The target is a segment of leucine-rich repeat and death domain-containing protein 1 from Galloanserae. Its site is a mostly helical patch near the segment's C-terminus, where hydrophobic and aromatic side chains lie between charged ones. The binder is a nanobody, numbered sequentially along its chain.

Target: LVCLRELDISHNAVKEMPESIGELEYLVHLIANNNDISQLPKSITSLRNLQHLDLSENRLKSLPAGLHHLHMLKDINFDGNSLSEPLQDLCRGKQLYPILCYLESANERD

Starting nanobody: QVQLQESGGGLVQAGGSLRLSCAASGSHHIFDVTGWYRQAPGKQREFVAISNRRRSRYAGSVKGRFTISRDNAKNTVYLQMNSLEPEDTAVYYCNVIVNGRNYWGQGTQVTVSA

Structure prediction before any mutation:
């Protein structure tokens, strides 16, 4: 399954995405909307081929700062989560660069 | 609390240039993110330019024509707009993020005539 290019786990009751997700090195589409996911594993930032990420309608409260390293991203959807401001407002606009630019800035403050 | 005031908008002919300014109130701020957005009549607000301390990014429609910059000593963010087109007509909003908080200006009208 490490050659998998698309993973759709949408509309389930998933509560945690396992760290092993990062082993799917060739993944291009990750569709996980409408679940109960409260936290993303750090390994999600290892998905260097990822272009499309849909995590809408989950229970996320934060996003991994390392997402800004995923240079192949074309679109992301985090709408319908419980992110703190300013991320909640930024994600409502569904505009990739504002989200990534903020995450890069937050990572630099550490 | 930060208050933002835009200036520099107005009417300009196609091919012209404008420089928008956005002054932040209060003492010196360290801006995590600075940005410009615009909203044309009947459309949703859209991203124009954004910058953090490492890089600047632009919407495809303005890349090569617009430049975001800042003057930290003046607590001011700028948008230099060159080669303006009628499609650039919109209300332009300044945006900053300071200490994880999002602040917006009131907007300045830019109108580009043919």
């Amino acid at each position: 399954l490490v050659c998998l290019r698309e993973l759709d786990i949408s509309h389930n009751a998933v509560k945690e995405m396992p760290e092993s997700i990062g082993e799917l090195e060739y993944l291009v589409h990750l569709i996980a909307n409408n679940n109960d996911i409260s936290q993303l594993p750090k390994s999600i930032t290892s998905l260097r081929n990822l272009q499309h990420l849909d995590l809408s309608e989950n229970r996320l409260k934060s996003l991994p700062a390392g997402l800004h390293h995923l240079h192949m991203l074309k679109d992301i959807n985090f709408d319908g989560n419980s992110l703190s401001e300013p991320l909640q407002d930024l994600c409502r606009g569904k505009q990739l660069y504002p989200i990534l630019c903020y995450l890069e800035s937050a990572n630099e403050r550490d | 609390q930060v208050q933002l005031q835009e200036s520099g908008g107005g009417l300009v002919q196609a091919g012209g240039s404008l420089r928008l300014s956005c002054a932040a109130s209060g003492s010196h701020h360290i801006f995590d993110v600075t940005g410009w957005y615009r909203q044309a009549p009947g459309k949703q607000r859209e991203f124009v330019a954004i910058s953090n301390r490492r890089r600047s990014r632009y919407a495809g429609s303005v890349k090569g024509r617009f430049t975001i910059s800042r003057d930290n000593a003046k607590n001011t963010v700028y948008l230099q707009m060159n080669s303006l087109e009628p499609e650039d007509t919109a209300v332009y909003y300044c945006n900053v993020i300071v200490n994880g908080r999002n602040y917006w200006g009131q907007g300045t009208q830019v109108t580009v005539s043919a």

All structures and binding effects here are computed estimates, with no experimental test behind them. Changes are always in the nanobody, and the partners its residues touch belong to the target. The starting design is the first lead.

Step 1 combines S51->R, N52->D and N99->K. In CDR2, S51 grazes target C101, while N52 rests on C101 and hydrogen-bonds to its backbone and to E104. In CDR3, N99 brushes R109. The modelled interface deteriorates sharply, with no reliable placement. Like charges facing target E104 and R109 may contribute.

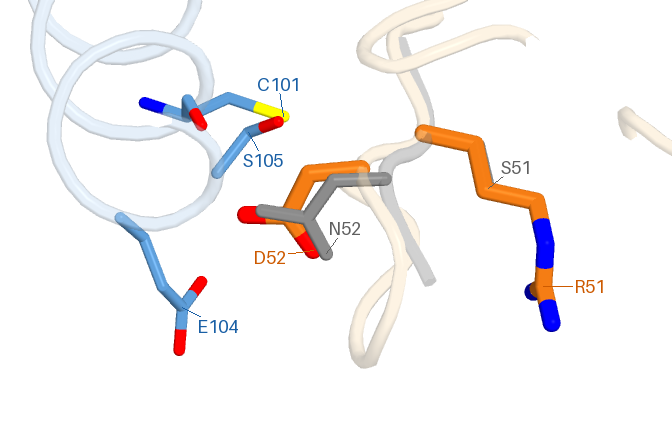
N52->D and S51->R are laid onto the earlier pose near target C101, E104 and S105, with old side chains gray, new ones orange and target residues blue. The close-ups each come from a single predicted structure, whose polar contacts are dashed; the discussion ignores those that don't recur across predictions.

Step 2 makes D32->L, N52->S and R57->Y. CDR1's D32 forms a salt bridge with target R109 and a backbone hydrogen bond with S105, N52 holds C101 and E104, and CDR2's R57 lies against Y97. The variant comes out behind in the prediction, and its pose is uncertain. Serine may be too short to replace asparagine's bonds.

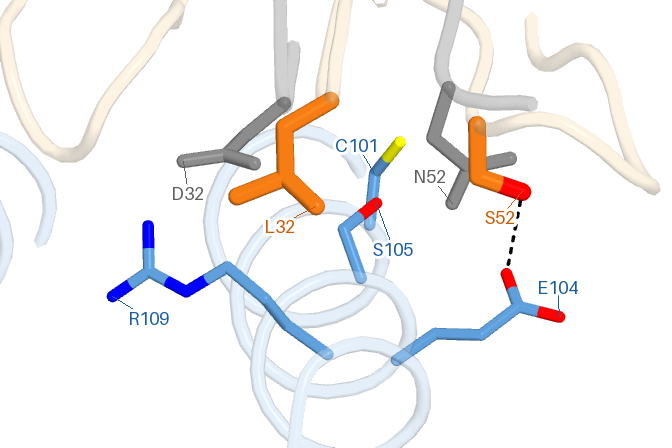
N52->S and D32->L are shown with target C101, E104, S105 and R109.

Step 3 pairs R53->N with R55->Q in CDR2. R53 skims target E108, and R55 forms a salt bridge with E104. The pair ranks worse, without a dependable pose. Removing positive charge beside two glutamates is a plausible cause.

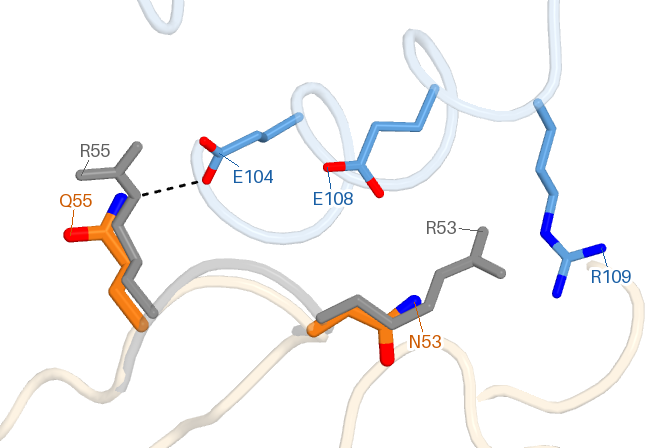
R55->Q and R53->N appear with target E104, E108 and R109.

Step 4 tries I50->P and R57->Y in CDR2, where I50 sits on target P98 and C101, and R57 on Y97. The modelled interface improves, and this becomes the current lead. P50 keeps isoleucine's partners and adds Y97, while Y57 covers both Y97 and C101. The two rings probably suit this largely nonpolar surface, though their contributions cannot be separated.

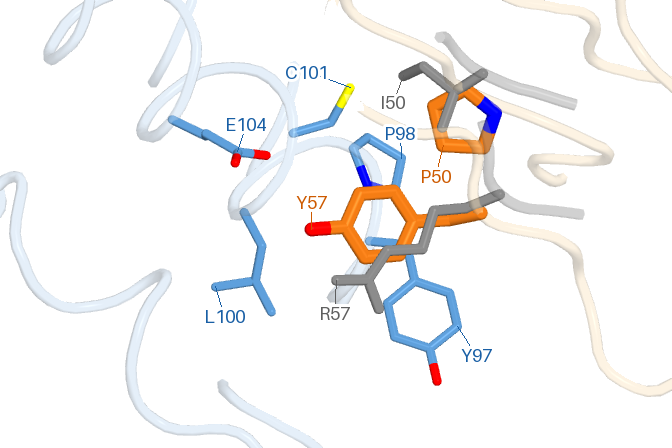
I50->P and R57->Y are shown beside target Y97, P98 and C101.

Step 5 brings P50->S, Y57->N and I97->F. P50 and Y57 cover the patch around target Y97 and C101, and CDR3's I97 nestles against P86 and Y102. The set is computed to be highly unfavorable, and no convincing complex emerges. Small polar residues likely cover the patch poorly, and phenylalanine may crowd isoleucine's spot.

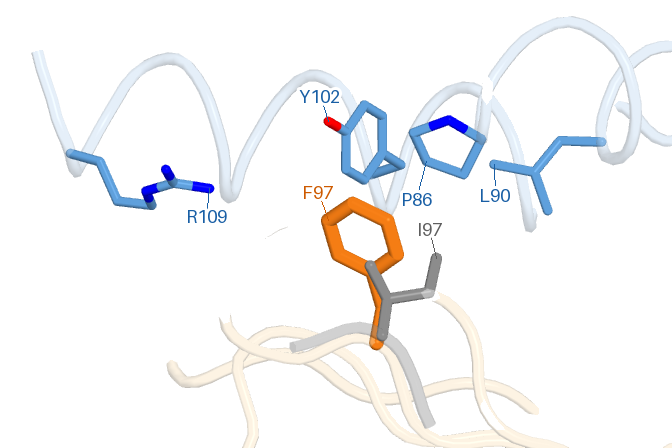
I97->F is overlaid on the earlier pose among target P86, L90 and Y102.

Step 6 is R55->Y alone, replacing an arginine that lies along target E104 and pairs with its charge. This is expected to reduce affinity, and the model finds no trustworthy pose. A neutral ring cannot form the salt bridge, which suggests that the charge matters.

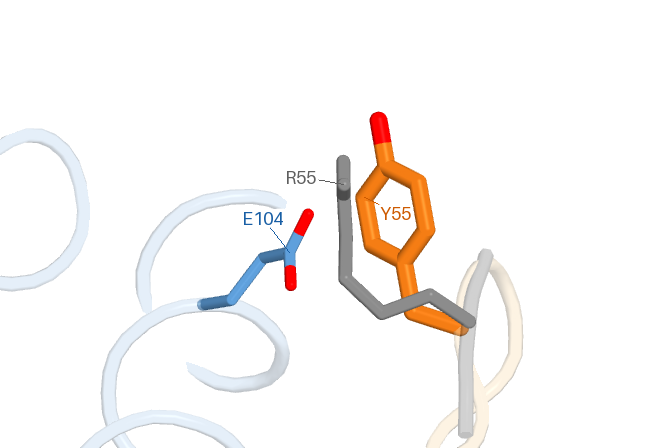
R55->Y is shown next to target E104.

Step 7 joins D32->Q with G100->D and N102->L in CDR3. D32 pairs with target R109, G100 lightly touches E85, P86 and Y102, and N102 hydrogen-bonds to D89. The design comes out ahead in the prediction and takes over as lead. The new D100 hydrogen-bonds to target Y102 and forms a salt bridge with R109, while Q32 makes only glancing contacts and L102 leans on D89. The gain may come from an aspartate placed to serve two partners.

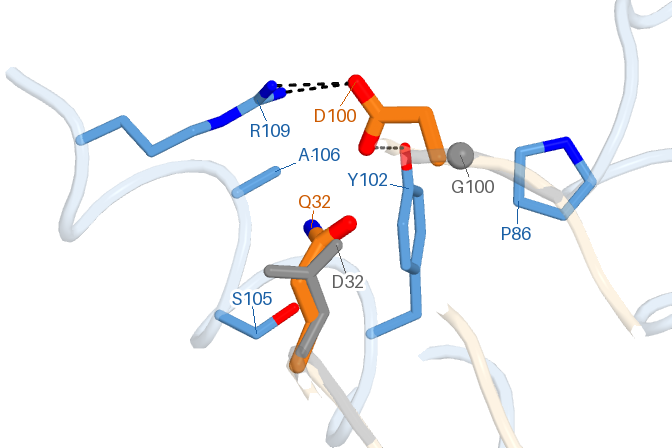
G100->D and D32->Q appear with target P86, Y102, S105 and R109.

Step 8 makes R54->L and L102->D. CDR2's R54 forms salt bridges with target E104 and E108, and L102 rests on D89. The variant ranks worse. L54 still touches both glutamates, without charge pairing, and D102 meets P86 but sits close to the like-charged D89. That repulsion is a likely cost.

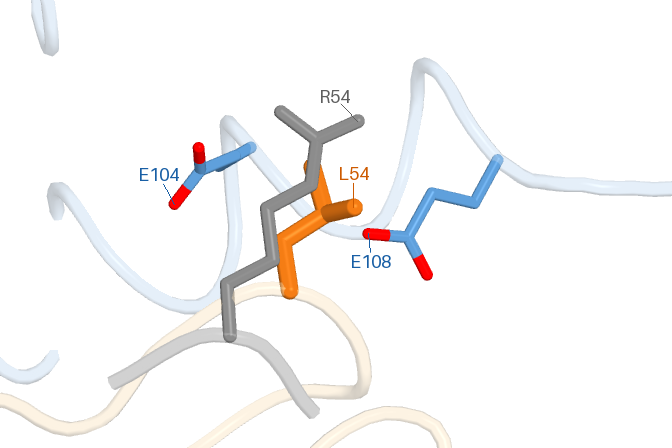
R54->L is shown against target E104 and E108.

Step 9 combines N52->S, Y58->I and I97->S. N52 bonds to target C101 and E104, CDR2's Y58 grazes Y97, and I97 contacts P86 and Y102. The modelled interface deteriorates badly, leaving the placement unresolved. The serines probably sacrifice both hydrogen bonding and hydrophobic contact.

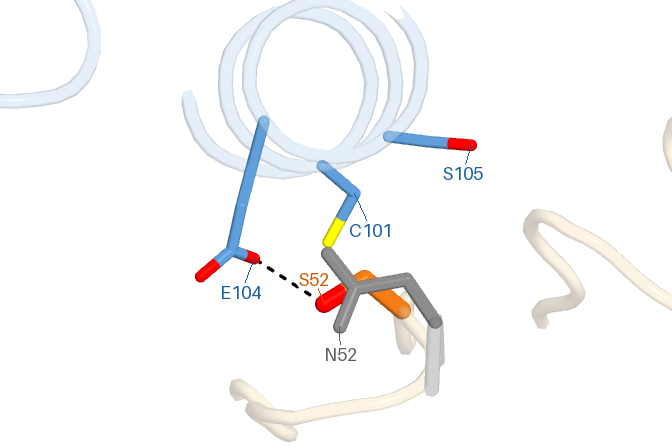
N52->S is drawn with target C101, E104 and S105.

Step 10 tries R54->A, R55->M and D100->S. Both arginines pair with target E104, R54 also with E108, and D100 engages Y102 and R109. The prediction puts this far behind, with no reliable pose. Stripping so much complementary charge at once may be the reason.

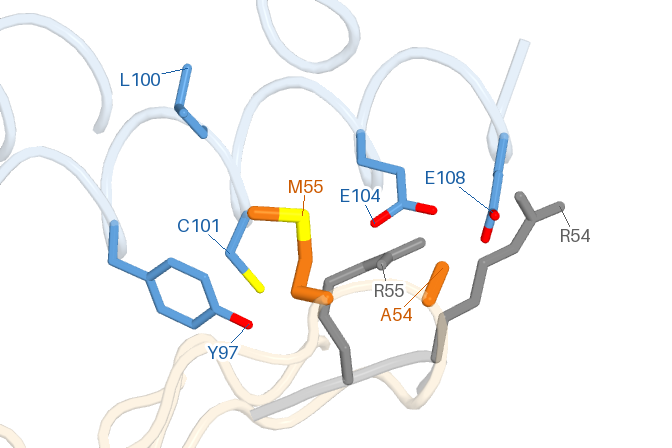
R55->M and R54->A are shown near target E104 and E108.

Step 11 is the single change N95->Y in CDR3, at a residue with no lasting target contact. It is computed to be favorable and is carried forward. The tyrosine only brushes target P98, but the nanobody framework gains contacts: R45 hydrogen-bonds to the backbone of D89, and F47 meets L90 and bonds through its backbone to Q95. Some packing on target Y97 and P98 is lost. The benefit seems indirect, perhaps from reseating the nanobody.

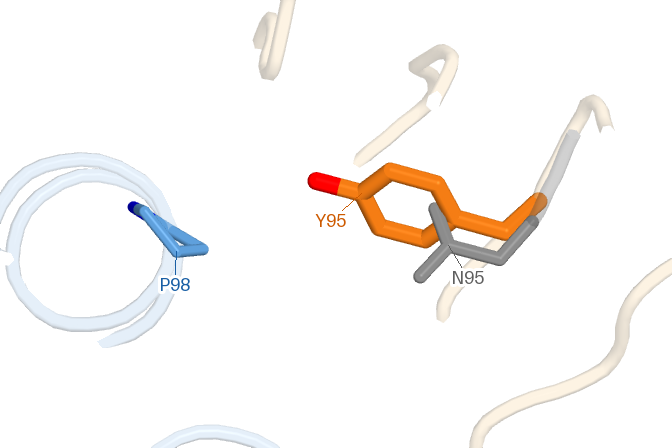
N95->Y appears beside target P98.

Step 12 makes H28->P and Q32->D in CDR1. H28 has no steady partner, and Q32 skims target Y102 and S105. The design ranks about level, so the current lead stays. P28 makes no steady contact either. D32 regains its salt bridge to R109, while nanobody D100 loses packing on target Y102, and these effects may cancel.

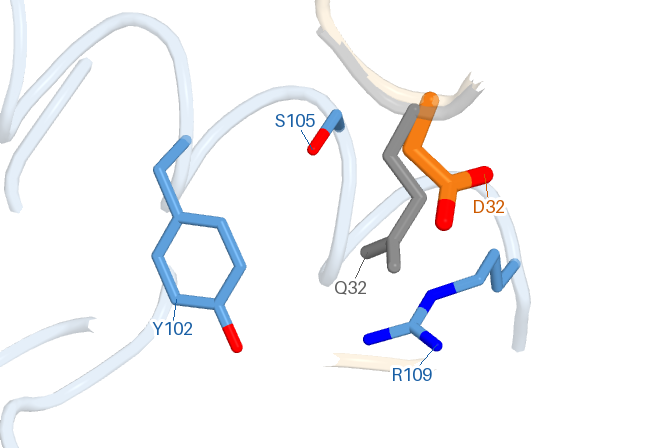
Q32->D is shown with target Y102, S105 and R109.

Step 13 pairs Y95->L with L102->K. Y95 grazes target P98, and L102 now rests on L90. The pair is expected to reduce affinity. L95 has no stable contact. K102 touches P86 and forms a salt bridge with D89, but nanobody R45 loses its own bonds to D89, and F47 leaves L90 for Y97. The lysine may merely displace an existing charge pair.

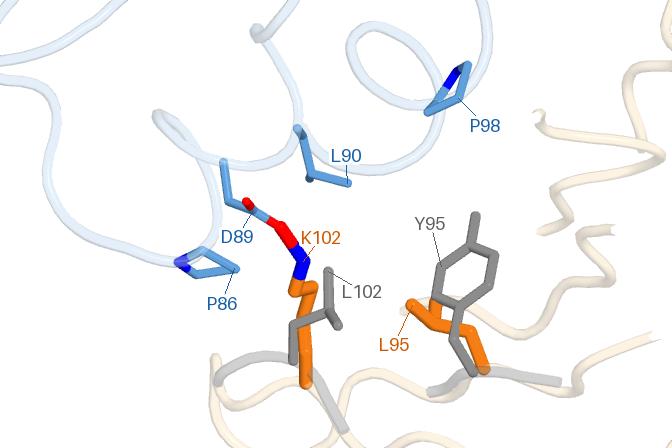
L102->K and Y95->L appear with target P86, D89, L90 and P98.

Step 14 applies Y57->N and D100->S. Y57 spans target Y97, L100 and C101 and hydrogen-bonds to E104, while D100 bonds to and lies against Y102. The variant ranks much worse and cannot be placed with confidence. The smaller side chains probably lack the reach for these contacts.

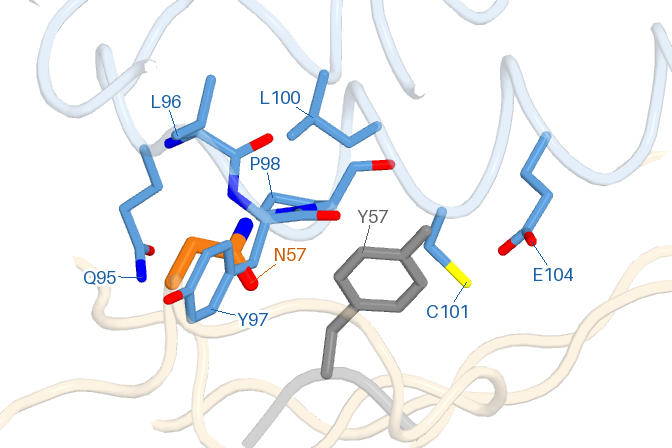
Y57->N is laid onto the earlier pose near target Y97, L100, C101 and E104.

Step 15 makes P50->D and R55->N. P50 sits on target P98 and C101, and R55 pairs with E104. The modelled interface deteriorates greatly. D50 keeps only C101, and N55 offers E104 a hydrogen bond in place of the salt bridge. A charge on the nonpolar patch and a weaker link to the glutamate could both hurt.

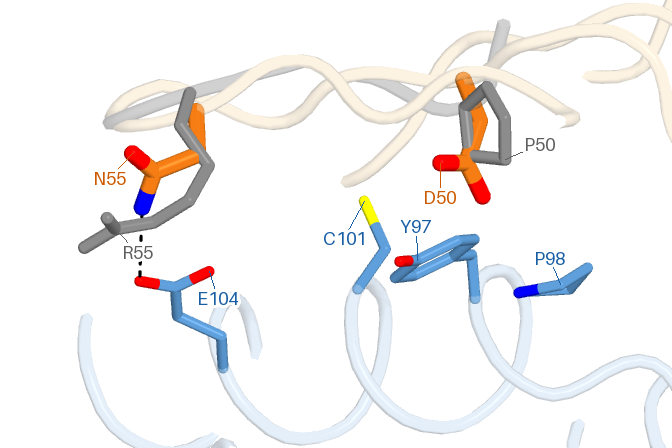
P50->D and R55->N are shown with target Y97, P98, C101 and E104.

Step 16 combines H28->P, R54->F and L102->S. H28 has no regular partner, R54 now lies against target E104 and E108 without salt bridges, and L102 touches L90. The set is expected to enhance affinity and becomes the current lead. P28 stays out of contact, F54 rests on both glutamates, and S102 hydrogen-bonds to D89 and, through its backbone, to E85. Nanobody F47 and P50 return to target Y97, though R45 lets go of D89. A small, neutral hydrogen-bond donor plausibly suits this acidic edge.

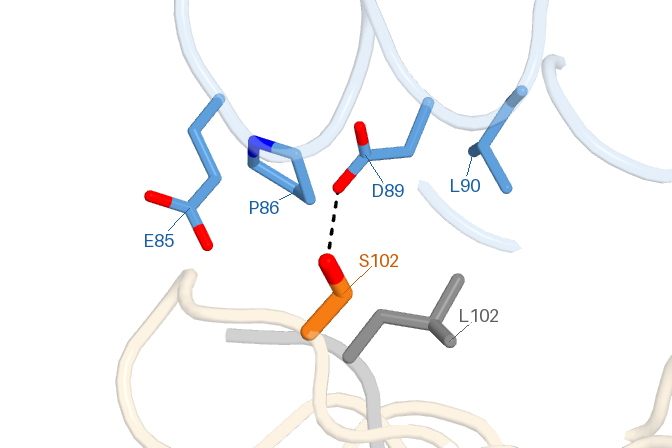
L102->S appears among target E85, P86, D89 and L90.

Step 17 tries S51->R, R55->L and I97->A. S51 grazes target C101, R55 pairs with E104, and I97 contacts P86 and Y102. The variant falls far behind in the prediction. R51 still only grazes C101, L55 scarcely reaches E104, and A97 keeps P86 but loses Y102. The lost salt bridge and reduced packing are the likely costs.

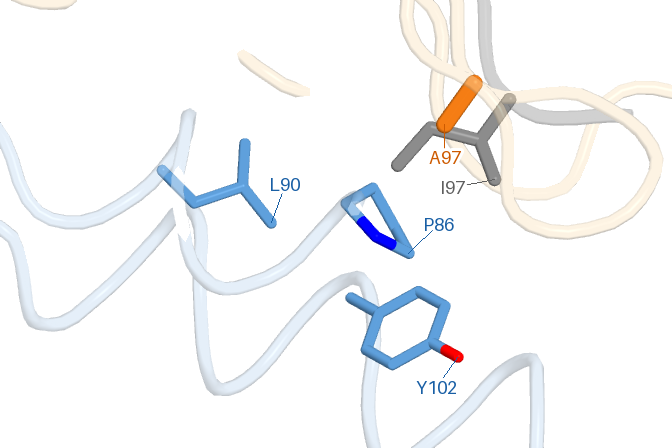
I97->A is shown with target P86, L90 and Y102.

The best design overall is the one from step 16, which ranks far better than the start and has a confidently predicted interface. It carries H28->P, D32->Q, I50->P, R54->F, R57->Y, N95->Y, G100->D and N102->S.

Final nanobody: QVQLQESGGGLVQAGGSLRLSCAASGSPHIFQVTGWYRQAPGKQREFVAPSNRFRSYYAGSVKGRFTISRDNAKNTVYLQMNSLEPEDTAVYYCYVIVNDRSYWGQGTQVTVSA

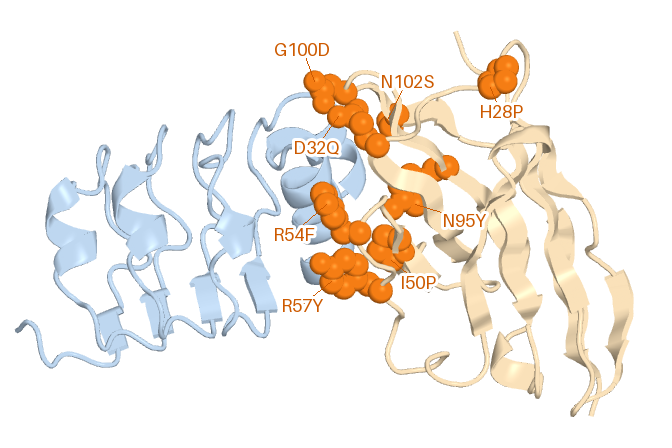
The whole final complex shows the target in pale blue and the nanobody in pale orange, with side chains that differ from the start as orange spheres.

The predictions favor covering target Y97, P98 and C101 with rings and hydrophobic side chains, supplied by nanobody F47, P50, Y57 and V33. They favor isoleucine at nanobody position 97 against target P86 and Y102, and tyrosine at 95, which ends up on L90. Around this core, target E104 is best met by nanobody R55 and N52, the latter also bonding to the backbone of C101. Nanobody R53 bonds to the backbone of target E108, D100 to Y102, and S102 to E85 and D89. Position 54 can do without its charge when phenylalanine fills it.

The models disfavor replacing nanobody R55, losing N52, resizing I97, putting small polar residues at 50 or 57, and placing either charge at 102. Of these cautions, only the one about R55 is backed by a change made alone; the others are inferred from combinations.